The target is nucleoside diphosphate kinase.

Target sequence: MTLSLLAMIKKIFSEEISVERTLVLVKPDGVQRGLIGEVIARFERRGLRLVAAKFMQVSQSLAEAHYAEHKGKVFYDGLISYITSAPVMAMVWEANNAVAAVRQTVGSTKPAESAPGTIRHDFGLEVGRNLIHASDKPETGEREVALWFKKEELVDWARDIDKWVFEK

Starting minibinder sequence: QERKLTNEEAIARVKEILIAEGKAEYAELVAAAMERAIRRRGMNFDGWTDEDIRKYLPEAFAPVYERLNQ

Modelled complex:
Amino acid sequence: MTLSLLAMIKKIFSEEISVERTLVLVKPDGVQRGLIGEVIARFERRGLRLVAAKFMQVSQSLAEAHYAEHKGKVFYDGLISYITSAPVMAMVWEANNAVAAVRQTVGSTKPAESAPGTIRHDFGLEVGRNLIHASDKPETGEREVALWFKKEELVDWARDIDKWVFEK
Amino acid sequence: QERKLTNEEAIARVKEILIAEGKAEYAELVAAAMERAIRRRGMNFDGWTDEDIRKYLPEAFAPVYERLNQ
């Protein structure tokens, strides 16, 4: 492999790593309160691209895999019980730096500490009813996307407006 | 003569290497970047060998680790 090829590979990967996918769940409280559409609208207005969505009942095994890092902690059983108690809307959003952008739009884990204009400030009151799960880091985002969605459920599509959202 | 890999096998092999190197948390991130490079940038790993992967891809991913360690 030539130095020219390696340089091209490095450039392509550095550009592609900034393109992030992140998992967003509208949790049982958000679904019960009729907030699915509002959450979608907030992300679309920020310029994020929807690449997957499914309304689903979370199985015990999926919940356990999703929260595996918390196994053994006192709150673990409560997390599993809650996420499996009613349907969720599972979604994947894509953008340059999508993980940080989604988390900024959602707000702090505690709604009372969330900035005005965030989803949690505008619609949430208590930490145990904070409406949304969003992946916390880029590597977590891709792991959670692979956990919740098969490759066939992800839609690879392009928007004509991307040049109006991203400077690249 | 080394076995030639498909794109799918190359992605799986990179994930195995990352796990063996103690970088398991990055496996899906790197896999997604490889898939996008193939799909959107015309990159093609078909016909690569394990030697090609070990020789070139760790260096190609160094910017990823630098970005994520900030």

All structures and effects on binding described here are predicted by computation, and none has been measured.

Problem: In the first step, what does R36L, in the binder's second helix, do to the design?

Solution: The design ranks far worse, so Arg36 stays. This arginine forms salt bridges with target Glu16 and Glu142 and hydrogen bonds to the backbone of target Glu16 and Val19. Leucine's side chain can do neither, which probably explains why the variant cannot be placed reliably on the target.

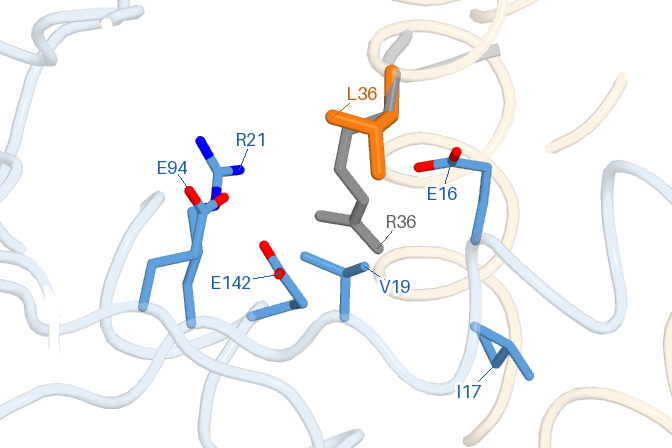
R36L laid onto the earlier pose, with the old side chain gray, the new one orange, and target residues, including Glu16, Val19 and Glu142, blue. The close-ups each come from a single predicted structure, whose polar contacts are dashed; the text goes by what most predictions agree on, which may be fewer bonds.

Problem: How does the binder fare with R41K/E66R, in its second and third helices?

Solution: It ranks about the same, and neither mutation is kept. Like Arg41, the binder's Lys41 rests against target Ile12 and Glu16 and pairs with Glu15, though it loses the salt bridge to Glu16. Lysine thus seems an adequate substitute. Binder position 66 has no lasting contact with the target in either form.

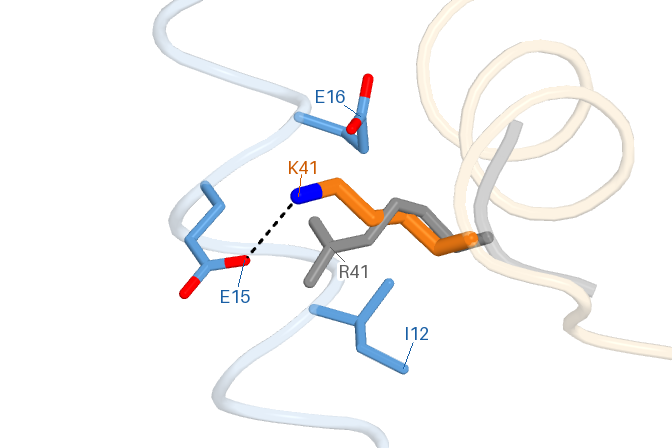
R41K beside target Ile12, Glu15 and Glu16.

Problem: What happens when L29V shortens a nonpolar side chain in the second helix?

Solution: Predicted binding is essentially unchanged, and the starting sequence remains the best design so far. Binder Leu29 touches target Ile17, Pro138, Glu139 and Glu142, whereas valine reaches only the glutamates. Elsewhere, binder Arg67 gains contact with target Ser18, while binder Tyr26, Glu28 and Arg36 lose some packing. Leucine's extra reach appears dispensable.

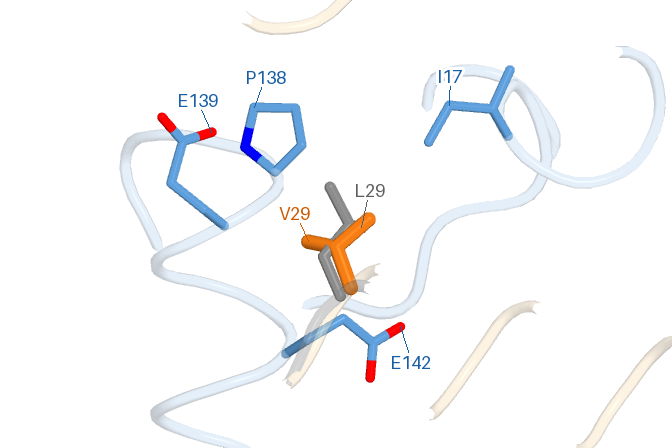
L29V with target Ile17, Pro138, Glu139 and Glu142.

Problem: E28I/R41A removes two charges from the second helix. Is that expected to help or hurt?

Solution: It is expected to hurt, and the pair is dropped. Binder Ala41 still touches target Ile12 but cannot form arginine's salt bridges to Glu15 and Glu16. Binder Ile28 keeps glutamate's contacts with target Glu142 and Arg143, trading Ala146 for Glu139, while binder Tyr26 and Leu29 lose packing. The missing salt bridges are a plausible cause, but either mutation could contribute.

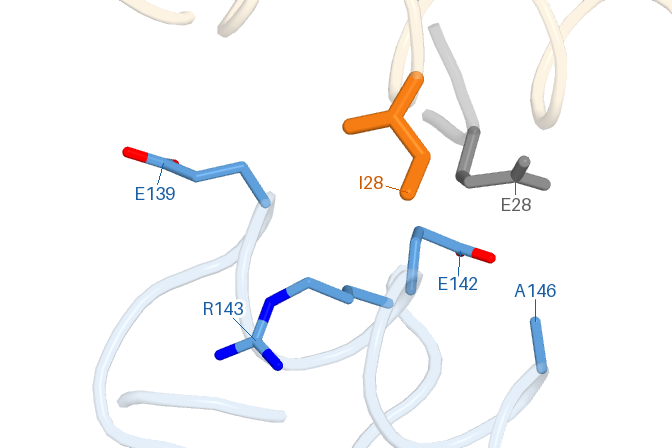
E28I near target Glu139, Glu142, Arg143 and Ala146.

Problem: What is the effect of P63V, in the third helix?

Solution: The modelled interface improves, and P63V is carried forward. Binder Pro63 only grazes target Ser14, while valine settles against both Ser14 and Lys10. Other contacts shift: binder Ala33 meets target Phe13 as binder Phe45 and Phe61 leave it, and binder Tyr56 gains target Leu5 and Leu6. Valine probably fills the space better, and replacing proline, which lacks a backbone hydrogen bond donor, may also steady the helix.

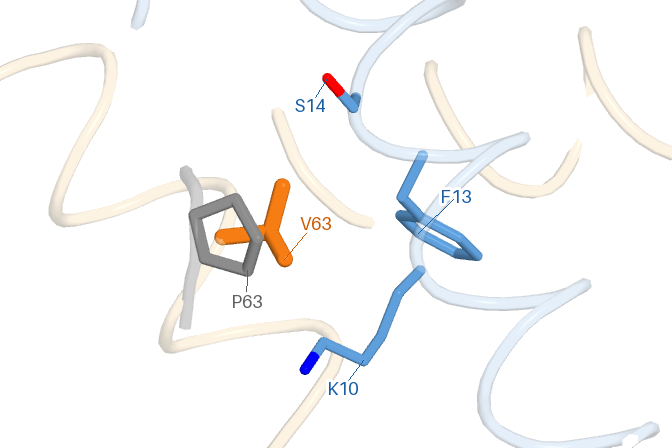
P63V beside target Lys10, Phe13 and Ser14.

Problem: How does V63R compare with the best design so far?

Solution: It is a far poorer predicted binder and is discarded. Binder Val63 lies against target Lys10 and Ser14, but with arginine no dependable bound arrangement emerges. A long, positive side chain may be both crowded here and repelled by that lysine.

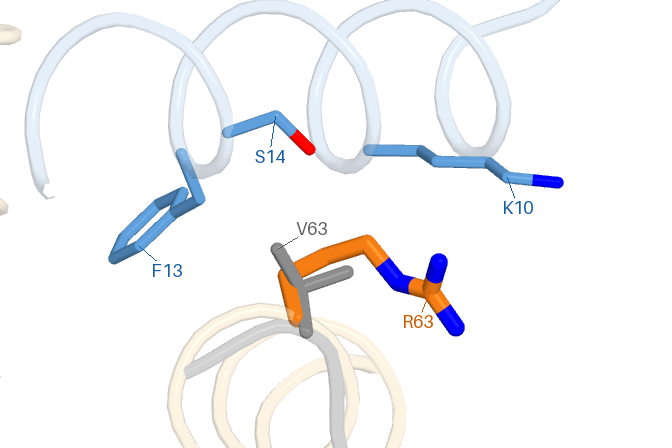
V63R with target Lys10, Phe13 and Ser14.

Problem: What if V63Y puts an aromatic ring at the same position?

Solution: The variant ranks far worse, and the binder keeps Val63. The prediction settles on no convincing complex, so nothing can be said about what replaces valine's contacts with target Lys10 and Ser14. Because tyrosine is uncharged, bulk alone may be enough to disrupt this site.

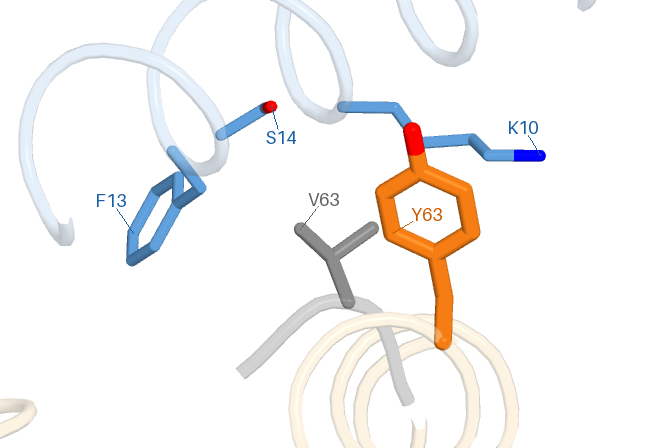
V63Y laid onto the earlier pose, beside target Lys10, Phe13 and Ser14.

Problem: What follows from E28K/V30M, both in the second helix?

Solution: Binding is predicted to be much weaker, with no trustworthy placement on the target, so neither mutation is kept. Beforehand, binder Glu28 lies against target Glu142, Arg143 and Ala146, and binder Val30 just brushes target Phe13. Lysine might be repelled by target Arg143, or methionine might crowd its surroundings. This step cannot separate the two.

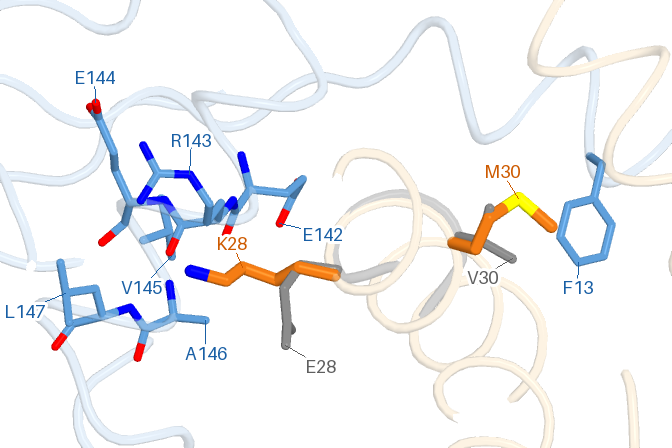
E28K/V30M laid onto the earlier pose, with target residues including Phe13, Glu142, Arg143 and Ala146.

Problem: How does the design respond to the small polar side chains of R41S/V63N?

Solution: The modelled interface deteriorates sharply, and the pair is rejected. Binder Ser41 offers a hydrogen bond to target Glu16 in place of arginine's salt bridges to Glu15 and Glu16. Binder Asn63 hardly reaches target Lys10 and loses valine's contact with Ser14. Binder Ala33 and Met34 also lose their packing against target Phe13. Weakening several patches together may account for the size of the drop.

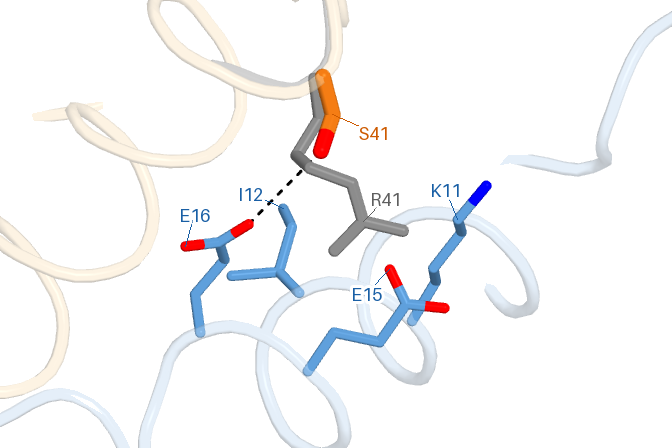
R41S near target Lys11, Ile12, Glu15 and Glu16.

Problem: Does E25Q, which neutralizes a charge in the second helix, alter the ranking?

Solution: The ranking hardly moves, so Glu25 stays. This binder residue sits near the similarly charged target Glu139. Glutamine should relieve that repulsion but makes only glancing contact, and binder Arg67 loses a hydrogen bond to the backbone of target Ser14. The repulsion apparently costs little.

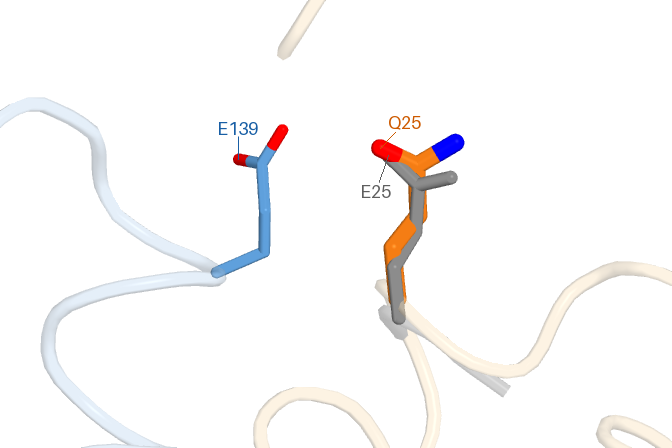
E25Q next to target Glu139.

Problem: What comes of R67K/L68I, at the end of the third helix?

Solution: Predicted binding stays about level, and the pair is not adopted. Binder Lys67 keeps arginine's packing against target Ile17 and hydrogen bonds to Ser18 instead of the Ser14 backbone. Binder Ile68 touches target Pro138 as leucine does. Similar chemistry seems to do a similar job.

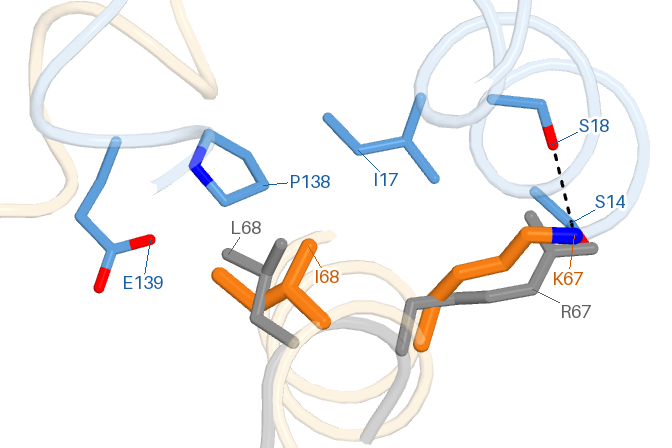
R67K/L68I with target Ser14, Ile17, Ser18, Pro138 and Glu139.

Problem: Where does R39A/R41A, trimming two arginines in the second helix, leave the design?

Solution: The variant is predicted to bind more weakly, so both arginines stay. Binder Ala39 loses the salt bridge to target Asp156, and binder Ala41 loses those to target Glu15 and Glu16, touching only Ile12. Binder Arg40 switches from target Asp156 to Glu16. Pairing with these acidic residues seems to matter, though neither mutation is tested alone.

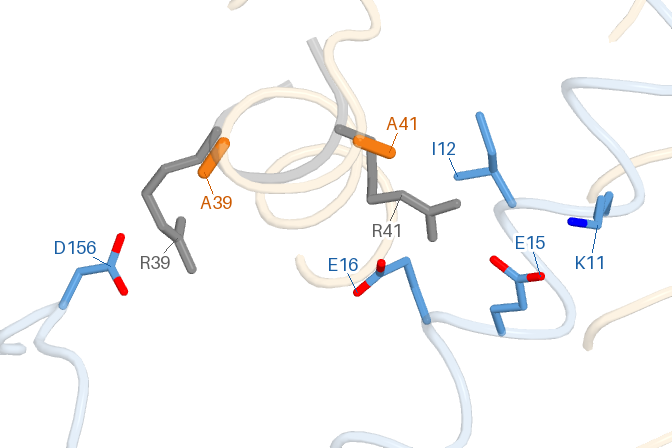
R39A/R41A with target Lys11, Ile12, Glu15, Glu16 and Asp156.

Problem: V63L adds one carbon to a nonpolar side chain in the third helix. How does it rank?

Solution: It ranks worse, and Val63 is retained. Binder Leu63 still touches target Lys10 but gives up Ser14. Together with the other substitutions here, this suggests that valine's compact, branched shape matters as well as its nonpolar character.

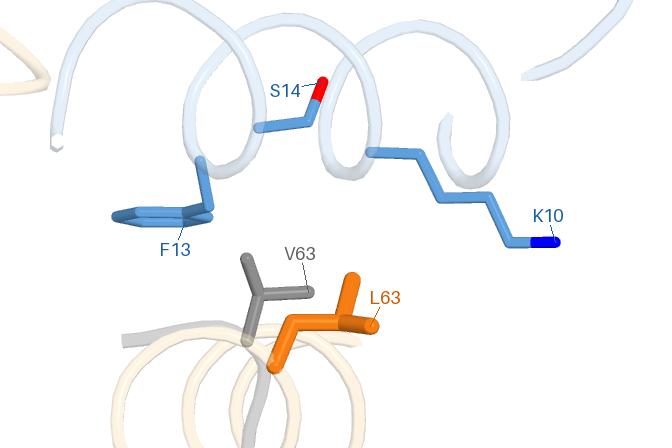
V63L beside target Lys10, Phe13 and Ser14.

Problem: What does L29V do now that the best design so far carries Val63?

Solution: This time it gives a better predicted binder and is carried forward. Binder Val29 loses leucine's contact with target Pro138 but keeps Ile17 along with Glu139 and Glu142, and binder Leu68 also gains target Ile17. In the earlier L29V step, valine loses Ile17, so packing around this target residue may explain the difference. A mutation's effect can depend on the rest of the sequence.

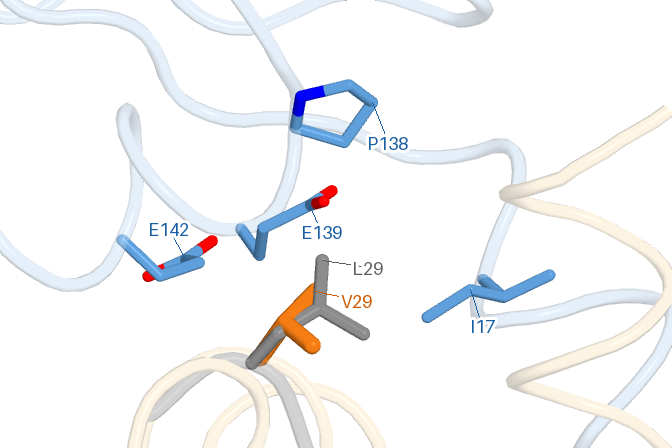
L29V among target Ile17, Pro138, Glu139 and Glu142.

Problem: What is the result of A33I/M43L, in the second helix and the loop after it?

Solution: The modelled interface improves greatly, and both mutations are kept. Binder Ala33 touches only target Phe13, whereas isoleucine also reaches Glu16 and Ile17. Binder Leu43 preserves methionine's contacts with target Ile9 and Ile12. Elsewhere, binder Val63 gains target Phe13, and binder Glu59 loses packing against target Lys10. Fuller burial of the target's nonpolar patch is a likely reason, but neither mutation can be credited separately.

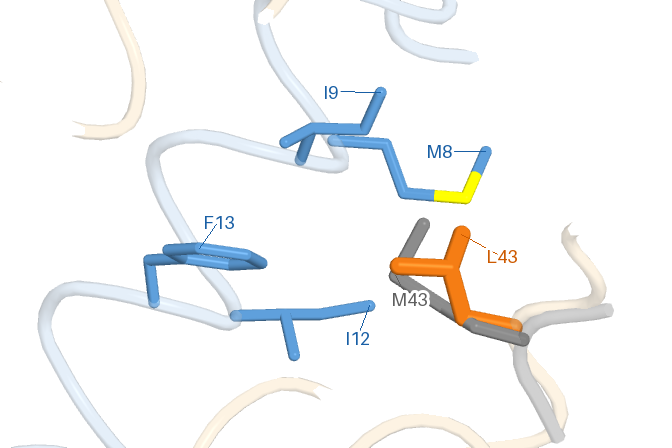
M43L near target Met8, Ile9, Ile12 and Phe13.

Problem: How does R39K, exchanging one positive residue for another in the second helix, fare?

Solution: It ranks about the same and is not kept. Binder Arg39 forms a salt bridge with target Asp156, which lysine only skims. That bridge may therefore contribute little, at least while a positive charge remains nearby.

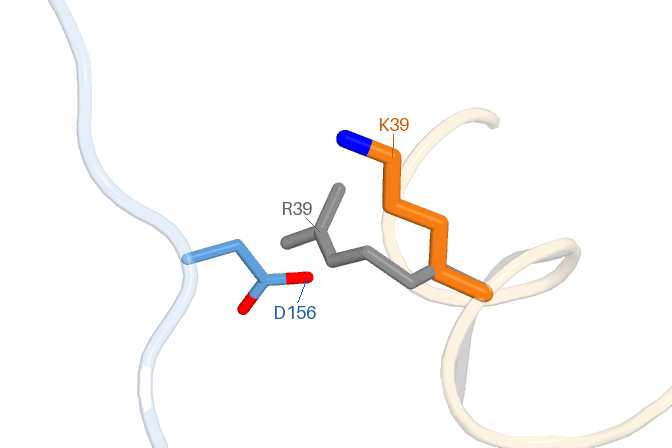
R39K beside target Asp156.

The best design overall carries L29V/A33I/M43L/P63V. It is predicted to bind far more tightly than the starting design, and its interface is modelled with confidence.

Final sequence: QERKLTNEEAIARVKEILIAEGKAEYAEVVAAIMERAIRRRGLNFDGWTDEDIRKYLPEAFAVVYERLNQ

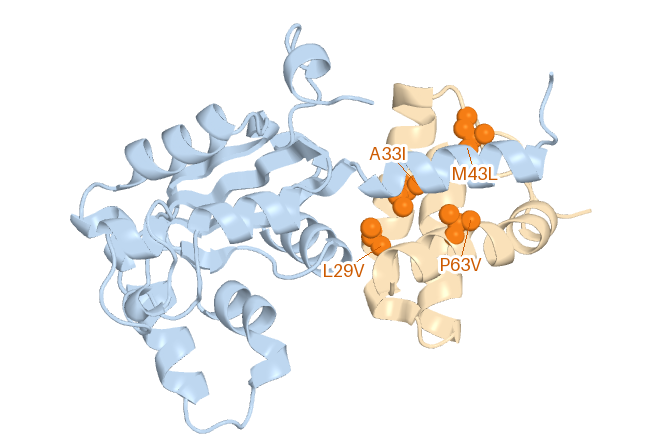
The whole final complex, with the target pale blue, the binder pale orange, and the side chains changed by L29V/A33I/M43L/P63V as orange spheres.

The predictions favor a binder that covers the target's nonpolar stripe of Ile9, Ile12, Phe13 and Ile17 with closely fitting nonpolar side chains, including Ile33 and Leu43, which are favored as a pair. At binder position 63, facing target Lys10, Phe13 and Ser14, valine ranks best of the residues tried. With it in place, valine is also preferred at binder position 29, against target Glu139 and Glu142.

Around this core, the predictions favor positive side chains facing the target's acidic residues. Binder Arg36 pairs with target Glu16 and Glu142 and bonds to the target backbone, while arginine or lysine at binder position 41 reaches target Glu15. Conservative mutations at binder positions 25, 39, 67 and 68 make little difference. The changes to avoid, according to these predictions, are leucine at binder position 36, residues larger than valine at 63, the combination E28K/V30M, and paired mutations that strip the charge from position 41.